A minibinder against a SnoaL-like protein from Endozoicomonas

How can a small helical protein cover a patch of glycine and aromatic rings while satisfying the charged groups around it? That is the problem posed by this site on a SnoaL-like domain-containing protein from Endozoicomonas, where a helix carrying glutamates and arginines lies beside a largely polar strand. Nothing here is measured: all structures and outcomes are predictions.

The target sequence is MPLTNLDAFFLKYADYHKRADALGLMTQFTERAVFWEACGSDLQGKEEIHGWYRFMFSRWEIDNMEYDLAAEMVREDLVCCACYWNVRCSEKGSEQGMRNVIVRSSYALRTVDEGLKIWHLHSGV

The 75-residue starting binder is DEEIFAESFYVYLVLKSAFRQAKLSGSLSEETVKEIKKALKLMFSELKKNLKDGSPIDIERFMKYMRRVIELFSQ

Co-folded model of the target and the binder:
Amino acid sequence: MPLTNLDAFFLKYADYHKRADALGLMTQFTERAVFWEACGSDLQGKEEIHGWYRFMFSRWEIDNMEYDLAAEMVREDLVCCACYWNVRCSEKGSEQGMRNVIVRSSYALRTVDEGLKIWHLHSGV
Amino acid sequence: DEEIFAESFYVYLVLKSAFRQAKLSGSLSEETVKEIKKALKLMFSELKKNLKDGSPIDIERFMKYMRRVIELFSQ
């Protein structure tokens, strides 16, 4: 089946997480994006989001991320969607091993010249 | 080097979260809010230099701003 623009976006997003590629992830956010991440941090703008991913990848390894799309609405250059992410991950330096976490994420994406970008993201467990 | 960034960034996030909670509770004067915002911005400016071009974090300056935030919370 052909990939949708949204499917292609999320496959790349997951790949950047699995490869701990913080700079790659920054190509997927708008400059003034707001990210309310799952542990309660409030990240305002691309620079804070960059710092968060650097921090997160220094502490955690993402082995796999797969999503189920729960809702989608597209209007002109705006895509609003909700995903259930099944995240297989482990904390670096811990002997506790891999675990699976379900992260519920709400996205507001904008279509720009380079493709889709996140301008708002709210995640929770 | 990467550990220094991670620890510094974490401290920044903890203090930013504490500030949000204190501000929402109404426990801080307008002047104190202004001073904490300024100090937090300065803390993040050290992190931002590193994010931009890998410049080493000036730990003495970062900790100076951090201590200022903590002091302001104790007023």

At the start, the binder's first helix lays Phe5 and Phe9 over target Gly51, which has no side chain and so allows a close approach. From the second helix, Phe44, Lys48 and Leu51 meet the target between Glu47 and Arg54. Every substitution below is in the binder, and each variant is compared with the template, the best design so far.

The first variant changes lysine 48 to tyrosine and leucine 51 to asparagine, and is a far poorer predicted binder. It has no reliable placement on the target. Binder Lys48 forms a salt bridge with target Glu47, and binder Leu51 packs against target His50, Gly51 and Arg54, so both a charge pair and nonpolar cover are given up.

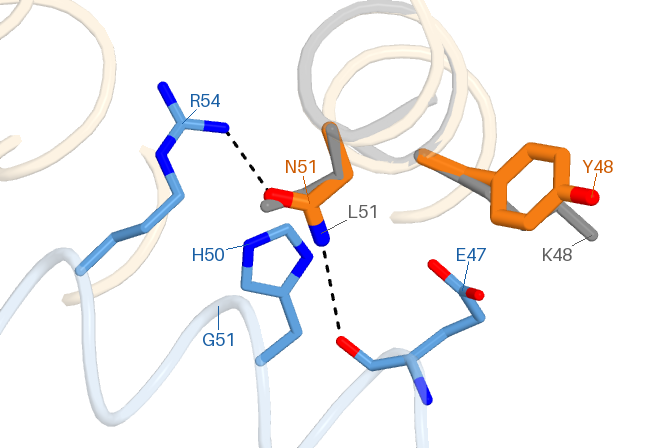
Leucine 51 to asparagine and lysine 48 to tyrosine near target Glu47, His50, Gly51 and Arg54, with old side chains gray, new ones orange and target residues blue. Throughout, dashed lines are the polar contacts of just the one model drawn; the text follows the consensus of the predictions, so the two can differ.

Alanine 6 to asparagine, tyrosine 10 to glutamate, asparagine 50 to aspartate and phenylalanine 73 to leucine are together inferior by the score. Positions 6 and 10 still touch target Phe55, Asn6 adds a hydrogen bond to target Ser58, and Asp50 turns a hydrogen bond with target Arg54 into a salt bridge. Position 73 makes no lasting target contact. These contacts do not explain the decline.

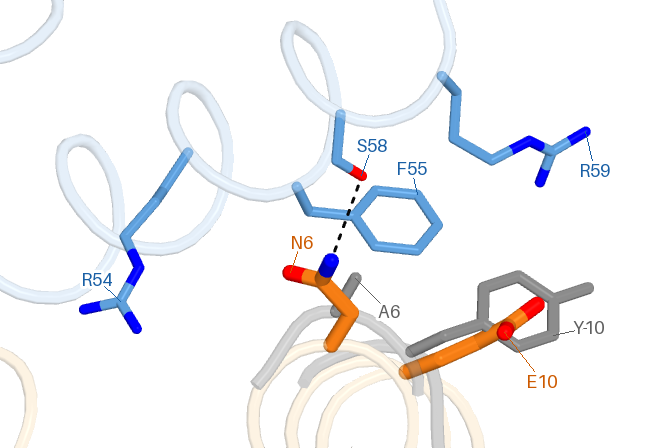
Alanine 6 to asparagine and tyrosine 10 to glutamate, with target Arg54, Phe55, Ser58 and Arg59.

Combining tyrosine 12 to tryptophan, serine 17 to asparagine, lysine 48 to leucine and arginine 67 to asparagine gives a better predicted binder. Trp12 packs on target Glu48 in place of the tyrosine's hydrogen bond, and Leu48 keeps the packing on target Glu47 without the salt bridge. Position 67 stays out of the interface. Asn17 newly hydrogen-bonds to target Ser41, which binder Leu13 now touches too, while binder Arg20 reaches target Asp42 and the Gly40 backbone. Wider contact with the strand may account for the gain, though no one substitution can be credited. All four enter the template.

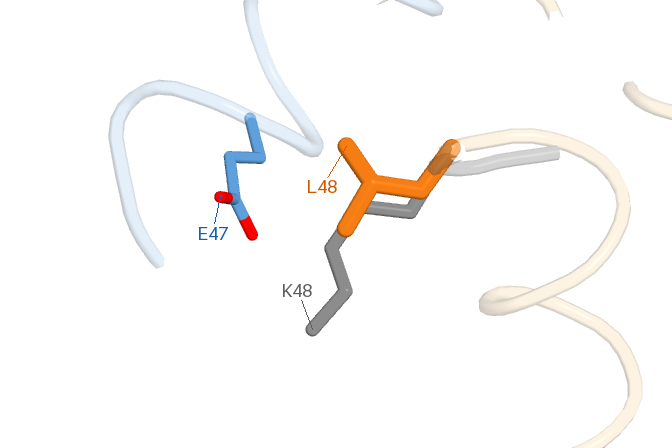
Lysine 48 to leucine beside target Glu47.

Phenylalanine 5 to serine with leucine 48 to tyrosine is computed to be strongly unfavorable, and the binder finds no dependable position. Serine is probably too small to replace the ring lying on target Gly51 and Arg54, and tyrosine may fit poorly against target Glu47.

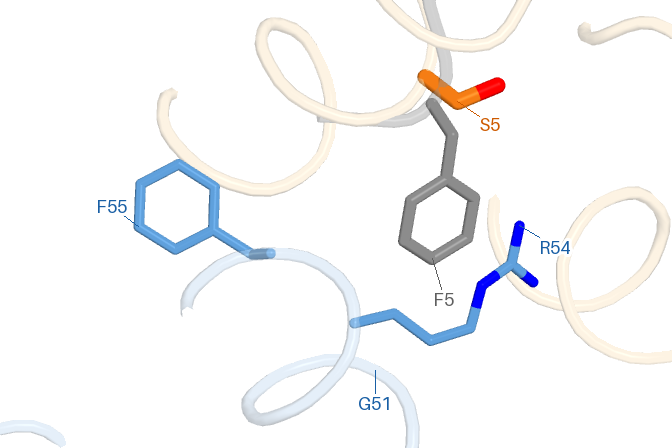
Phenylalanine 5 to serine, with target Gly51, Arg54 and Phe55.

Alanine 6 to serine and isoleucine 59 to valine leave the score essentially unchanged. Where alanine only grazes the target, Ser6 hydrogen-bonds to its Ser58 and Arg59, but binder Glu3 loses its salt bridge to that arginine, so the effects may cancel. Binder position 59 has no steady contact. The template stays as it is.

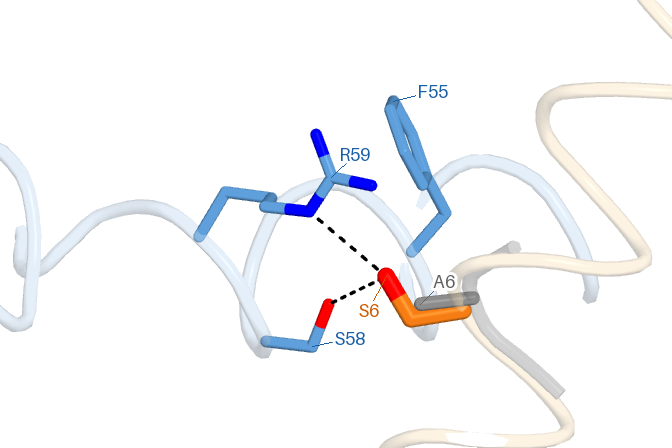
Alanine 6 to serine, with target Phe55, Ser58 and Arg59.

With phenylalanine 5 to methionine and leucine 51 to arginine, the design is far inferior by the score and its docking is uncertain. Both original side chains cover target Gly51 and Arg54. Methionine lacks the flat ring, and the new arginine could be repelled by the target's own.

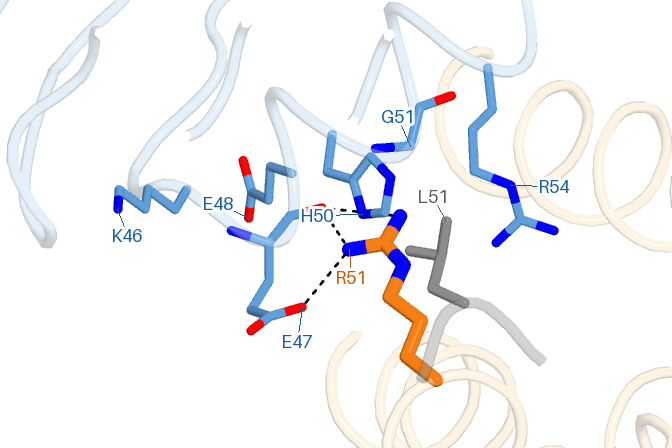
Leucine 51 to arginine, with target Lys46, Glu47, Glu48, His50, Gly51 and Arg54.

Glutamate 3 to tyrosine, glutamate 7 to glutamine, asparagine 17 to glutamate and leucine 51 to asparagine yield a much poorer predicted binder, with no trustworthy complex. The variant removes the acids near target Arg59, alters the hydrogen-bond partner of target Ser41 and again puts a polar group over target Gly51. Their effects cannot be separated.

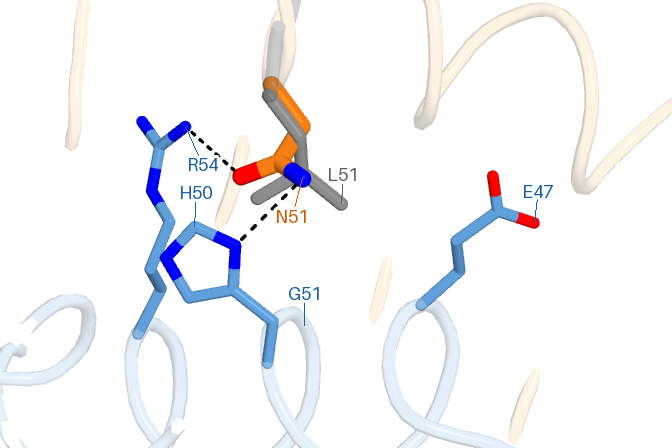
Leucine 51 to asparagine, with target Glu47, His50, Gly51 and Arg54.

The pairing of glutamate 2 to alanine and phenylalanine 9 to asparagine is computed to be highly unfavorable. Ala2 loses the salt bridge to target Arg54, and Asn9 only brushes target Gly51, Trp52 and Phe55, where the ring had packed. Binder Leu13 also lets go of target Ser41, and binder Arg20 of the target Gly40 backbone, suggesting that the first helix loosens along its length.

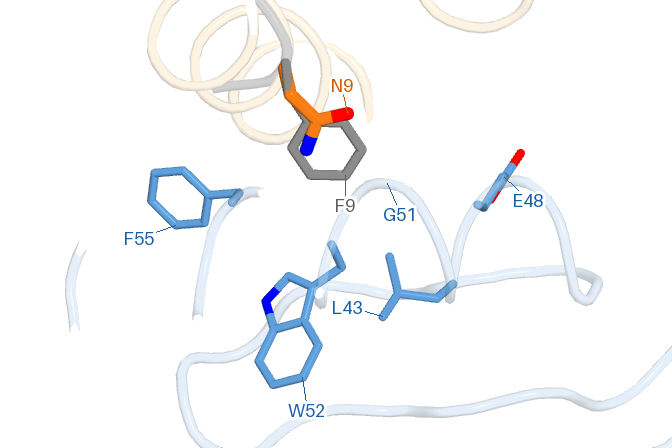
Phenylalanine 9 to asparagine, with target Leu43, Glu48, Gly51, Trp52 and Phe55.

Phenylalanine 5 to isoleucine, leucine 13 to isoleucine, arginine 20 to glutamine and asparagine 50 to histidine prove greatly inferior by the score. No binding arrangement is predicted with confidence. Beta-branched isoleucines may not reproduce the packing on target Gly51 and Trp52, and the hydrogen bonds to the target's Gly40 backbone and Arg54 are also at risk.

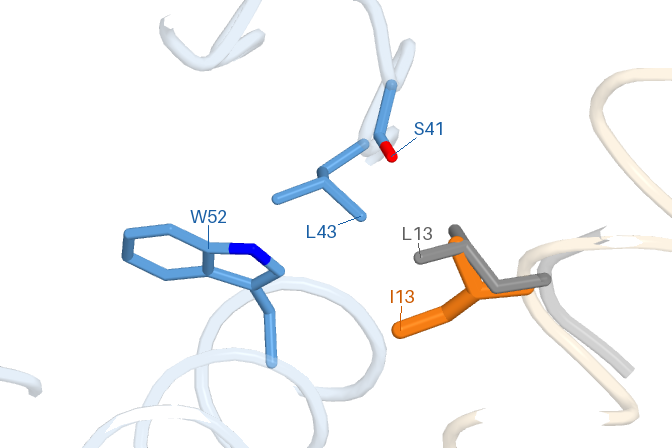
Leucine 13 to isoleucine, with target Ser41, Leu43 and Trp52.

Changing leucine 13 to arginine and leucine 51 to threonine makes a far poorer predicted binder. Arg13 gains a salt bridge to target Glu37 and a hydrogen bond to Ser41, but leaves Trp52. Thr51 keeps target His50 and hydrogen-bonds to Arg54, but uncovers Gly51. Binder Asn17 and Arg20 also lose strand contacts, and the new polar bonds apparently cannot repay these losses.

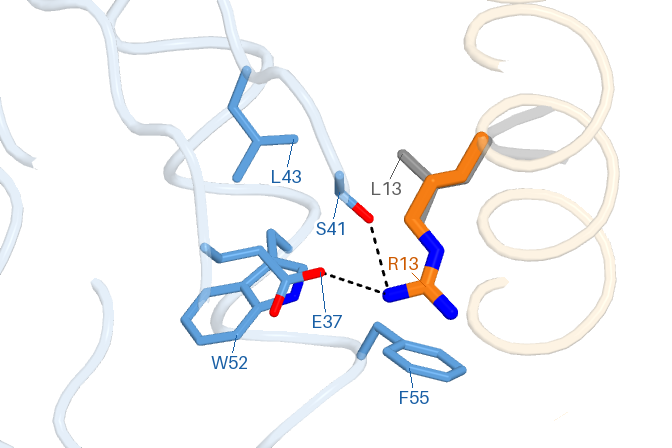
Leucine 13 to arginine, with target Glu37, Ser41, Leu43, Trp52 and Phe55.

Glutamate 7 to glutamine, phenylalanine 9 to alanine, phenylalanine 44 to methionine and leucine 48 to valine are jointly computed to be very unfavorable, leaving the placement unresolved. Position 7 is marginal to the interface, but the others strip bulk from over target Gly51, Trp52 and Phe55 and reshape the packing on target Glu47 and Glu48, the likelier cause.

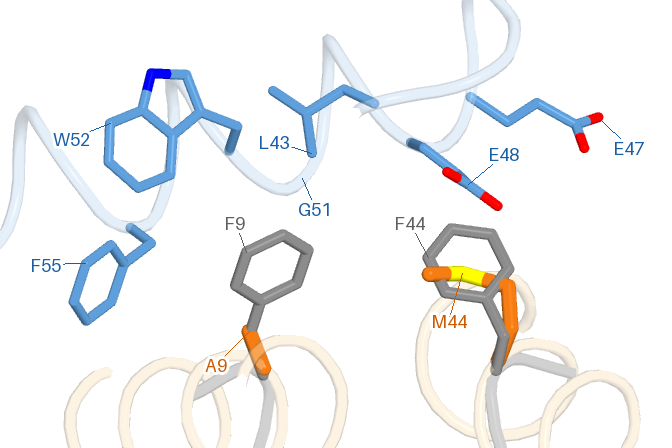
Phenylalanine 9 to alanine and phenylalanine 44 to methionine, laid onto the template's pose, with target Leu43, Glu47, Glu48, Gly51, Trp52 and Phe55.

Tyrosine 10 to glutamate and asparagine 50 to aspartate, now without other substitutions, are about neutral by the score and are not kept. Glu10 still packs on target Phe55 and pairs with Arg59, while Asp50 forms a salt bridge with target Arg54. Exposed salt bridges often gain little over contact with water. The earlier decline with this pair may therefore reflect position 6 or 73, although the template then was different.

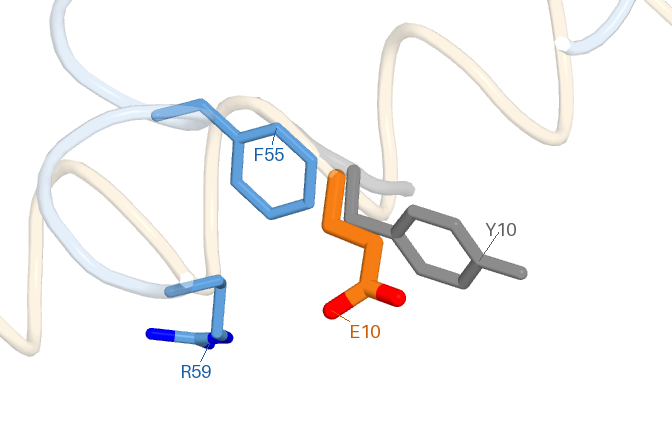
Tyrosine 10 to glutamate, with target Phe55 and Arg59.

A much poorer predicted binder results from glutamate 3 to methionine, tyrosine 10 to valine, leucine 13 to alanine and lysine 16 to phenylalanine. Its orientation on the target is unclear. Smaller side chains would cover less of target Phe55 and Trp52, and the nonpolar replacements cannot supply Glu3's bond to target Arg59 or Lys16's bonds to target Glu48 and the Asp42 backbone.

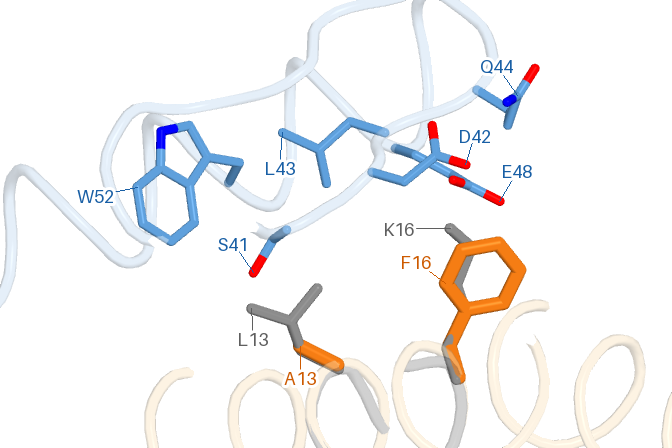
Lysine 16 to phenylalanine and leucine 13 to alanine, laid onto the template's pose, with target Ser41, Asp42, Leu43, Gln44, Glu48 and Trp52.

Lysine 16 to tyrosine with asparagine 17 to leucine is far inferior by the score, and no convincing complex emerges. The original pair hydrogen-bonds to the target's Asp42 backbone and Ser41, and the lysine also pairs with target Glu48. More hydrophobic replacements may leave this polar surface without partners.

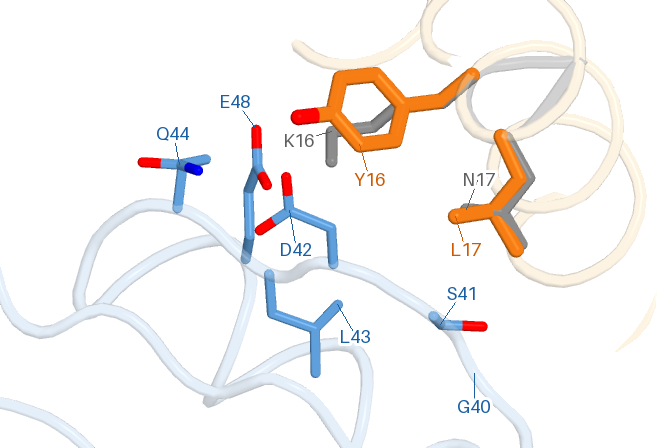
Lysine 16 to tyrosine and asparagine 17 to leucine, laid onto the template's pose, with target Gly40, Ser41, Asp42, Leu43, Gln44 and Glu48.

Phenylalanine 9 to tyrosine together with leucine 13 to asparagine is computed to be favorable. Tyr9 retains the ring's packing on target Gly51, Trp52 and Phe55 and adds hydrogen bonds to the target's Glu48 backbone and Trp52. Asn13 trades leucine's packing for a hydrogen bond to target Ser41. Binder Asn17 moves from that serine to the target Asp42 backbone, joined by binder Arg20, which also packs on target Gln44, while binder Lys16 loses its salt bridge. Adding polar bonds while keeping the ring plausibly explains the gain, and both substitutions join the template.

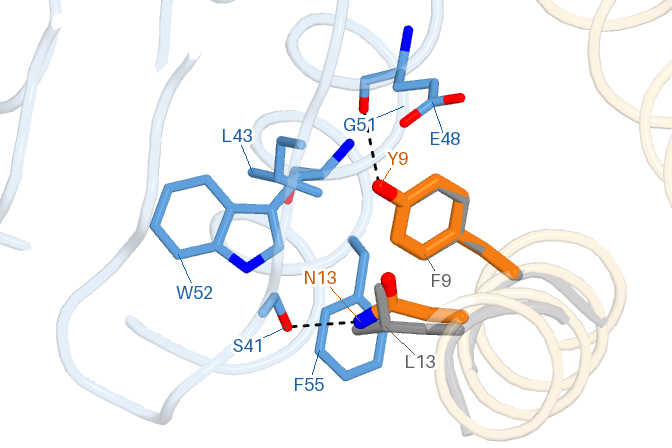
Phenylalanine 9 to tyrosine and leucine 13 to asparagine, with target Ser41, Leu43, Glu48, Gly51, Trp52 and Phe55.

Phenylalanine 5 to leucine, glutamate 7 to phenylalanine, tyrosine 10 to phenylalanine and lysine 16 to proline produce a far poorer predicted binder that cannot be placed reliably. The changes near target Phe55 and Arg59 look milder than losing the ring over target Gly51. Proline also cannot make lysine's bond to the target Asp42 backbone and may distort the first helix.

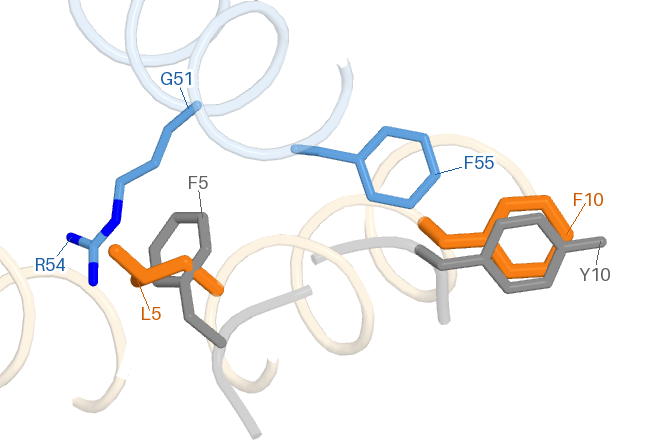
Tyrosine 10 to phenylalanine and phenylalanine 5 to leucine, laid onto the template's pose, with target Gly51, Arg54 and Phe55.

Alanine 6 to methionine, glutamate 7 to aspartate, tryptophan 12 to asparagine and asparagine 17 to arginine are computed to be strongly unfavorable, with the binding geometry left in doubt. Methionine may crowd target Phe55, asparagine cannot match tryptophan's cover of target Glu48, and arginine may be too long for the bond to the target Asp42 backbone. Position 7 only skims target Arg59.

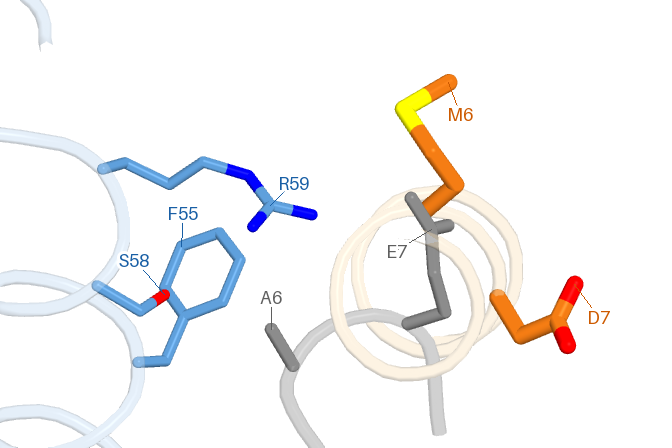
Alanine 6 to methionine and glutamate 7 to aspartate, laid onto the template's pose, with target Phe55, Ser58 and Arg59.

The best design overall carries Tyr9, Trp12, Asn13, Asn17, Leu48 and Asn67. It is a far better predicted binder than the start, with a confidently modelled interface, and its sequence is DEEIFAESYYVWNVLKNAFRQAKLSGSLSEETVKEIKKALKLMFSELLKNLKDGSPIDIERFMKYMNRVIELFSQ

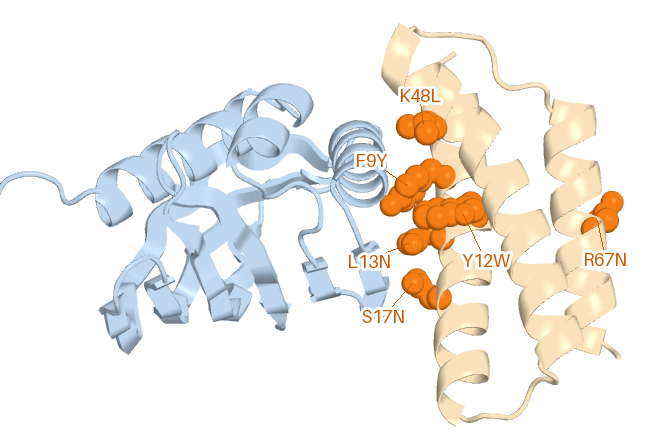
The final complex, with the target pale blue, the binder pale orange and side chains that differ from the start as orange spheres.

The predictions favor close cover of target Gly51 and its neighbors by binder Phe5, an aromatic ring at position 9 and Leu51, with tyrosine at 9 offering hydrogen bonds as well. Binder Trp12, Phe44 and Leu48 supply packing on target Glu47 and Glu48. Along the target strand, the preference is for polar side chains: binder Asn13 at Ser41, and binder Lys16, Asn17 and Arg20 at the Asp42 backbone, with Arg20 also pairing with target Glu48. Binder Glu2, Glu3 and Asn50 meet the target's arginines, but further polar bonds at that rim bring no computed gain.

Because the substitutions come in groups, the cautions are inferences. The predictions argue against removing the rings at binder positions 5 and 9, making position 51 polar, placing tyrosine at 48, or replacing Lys16 with a ring.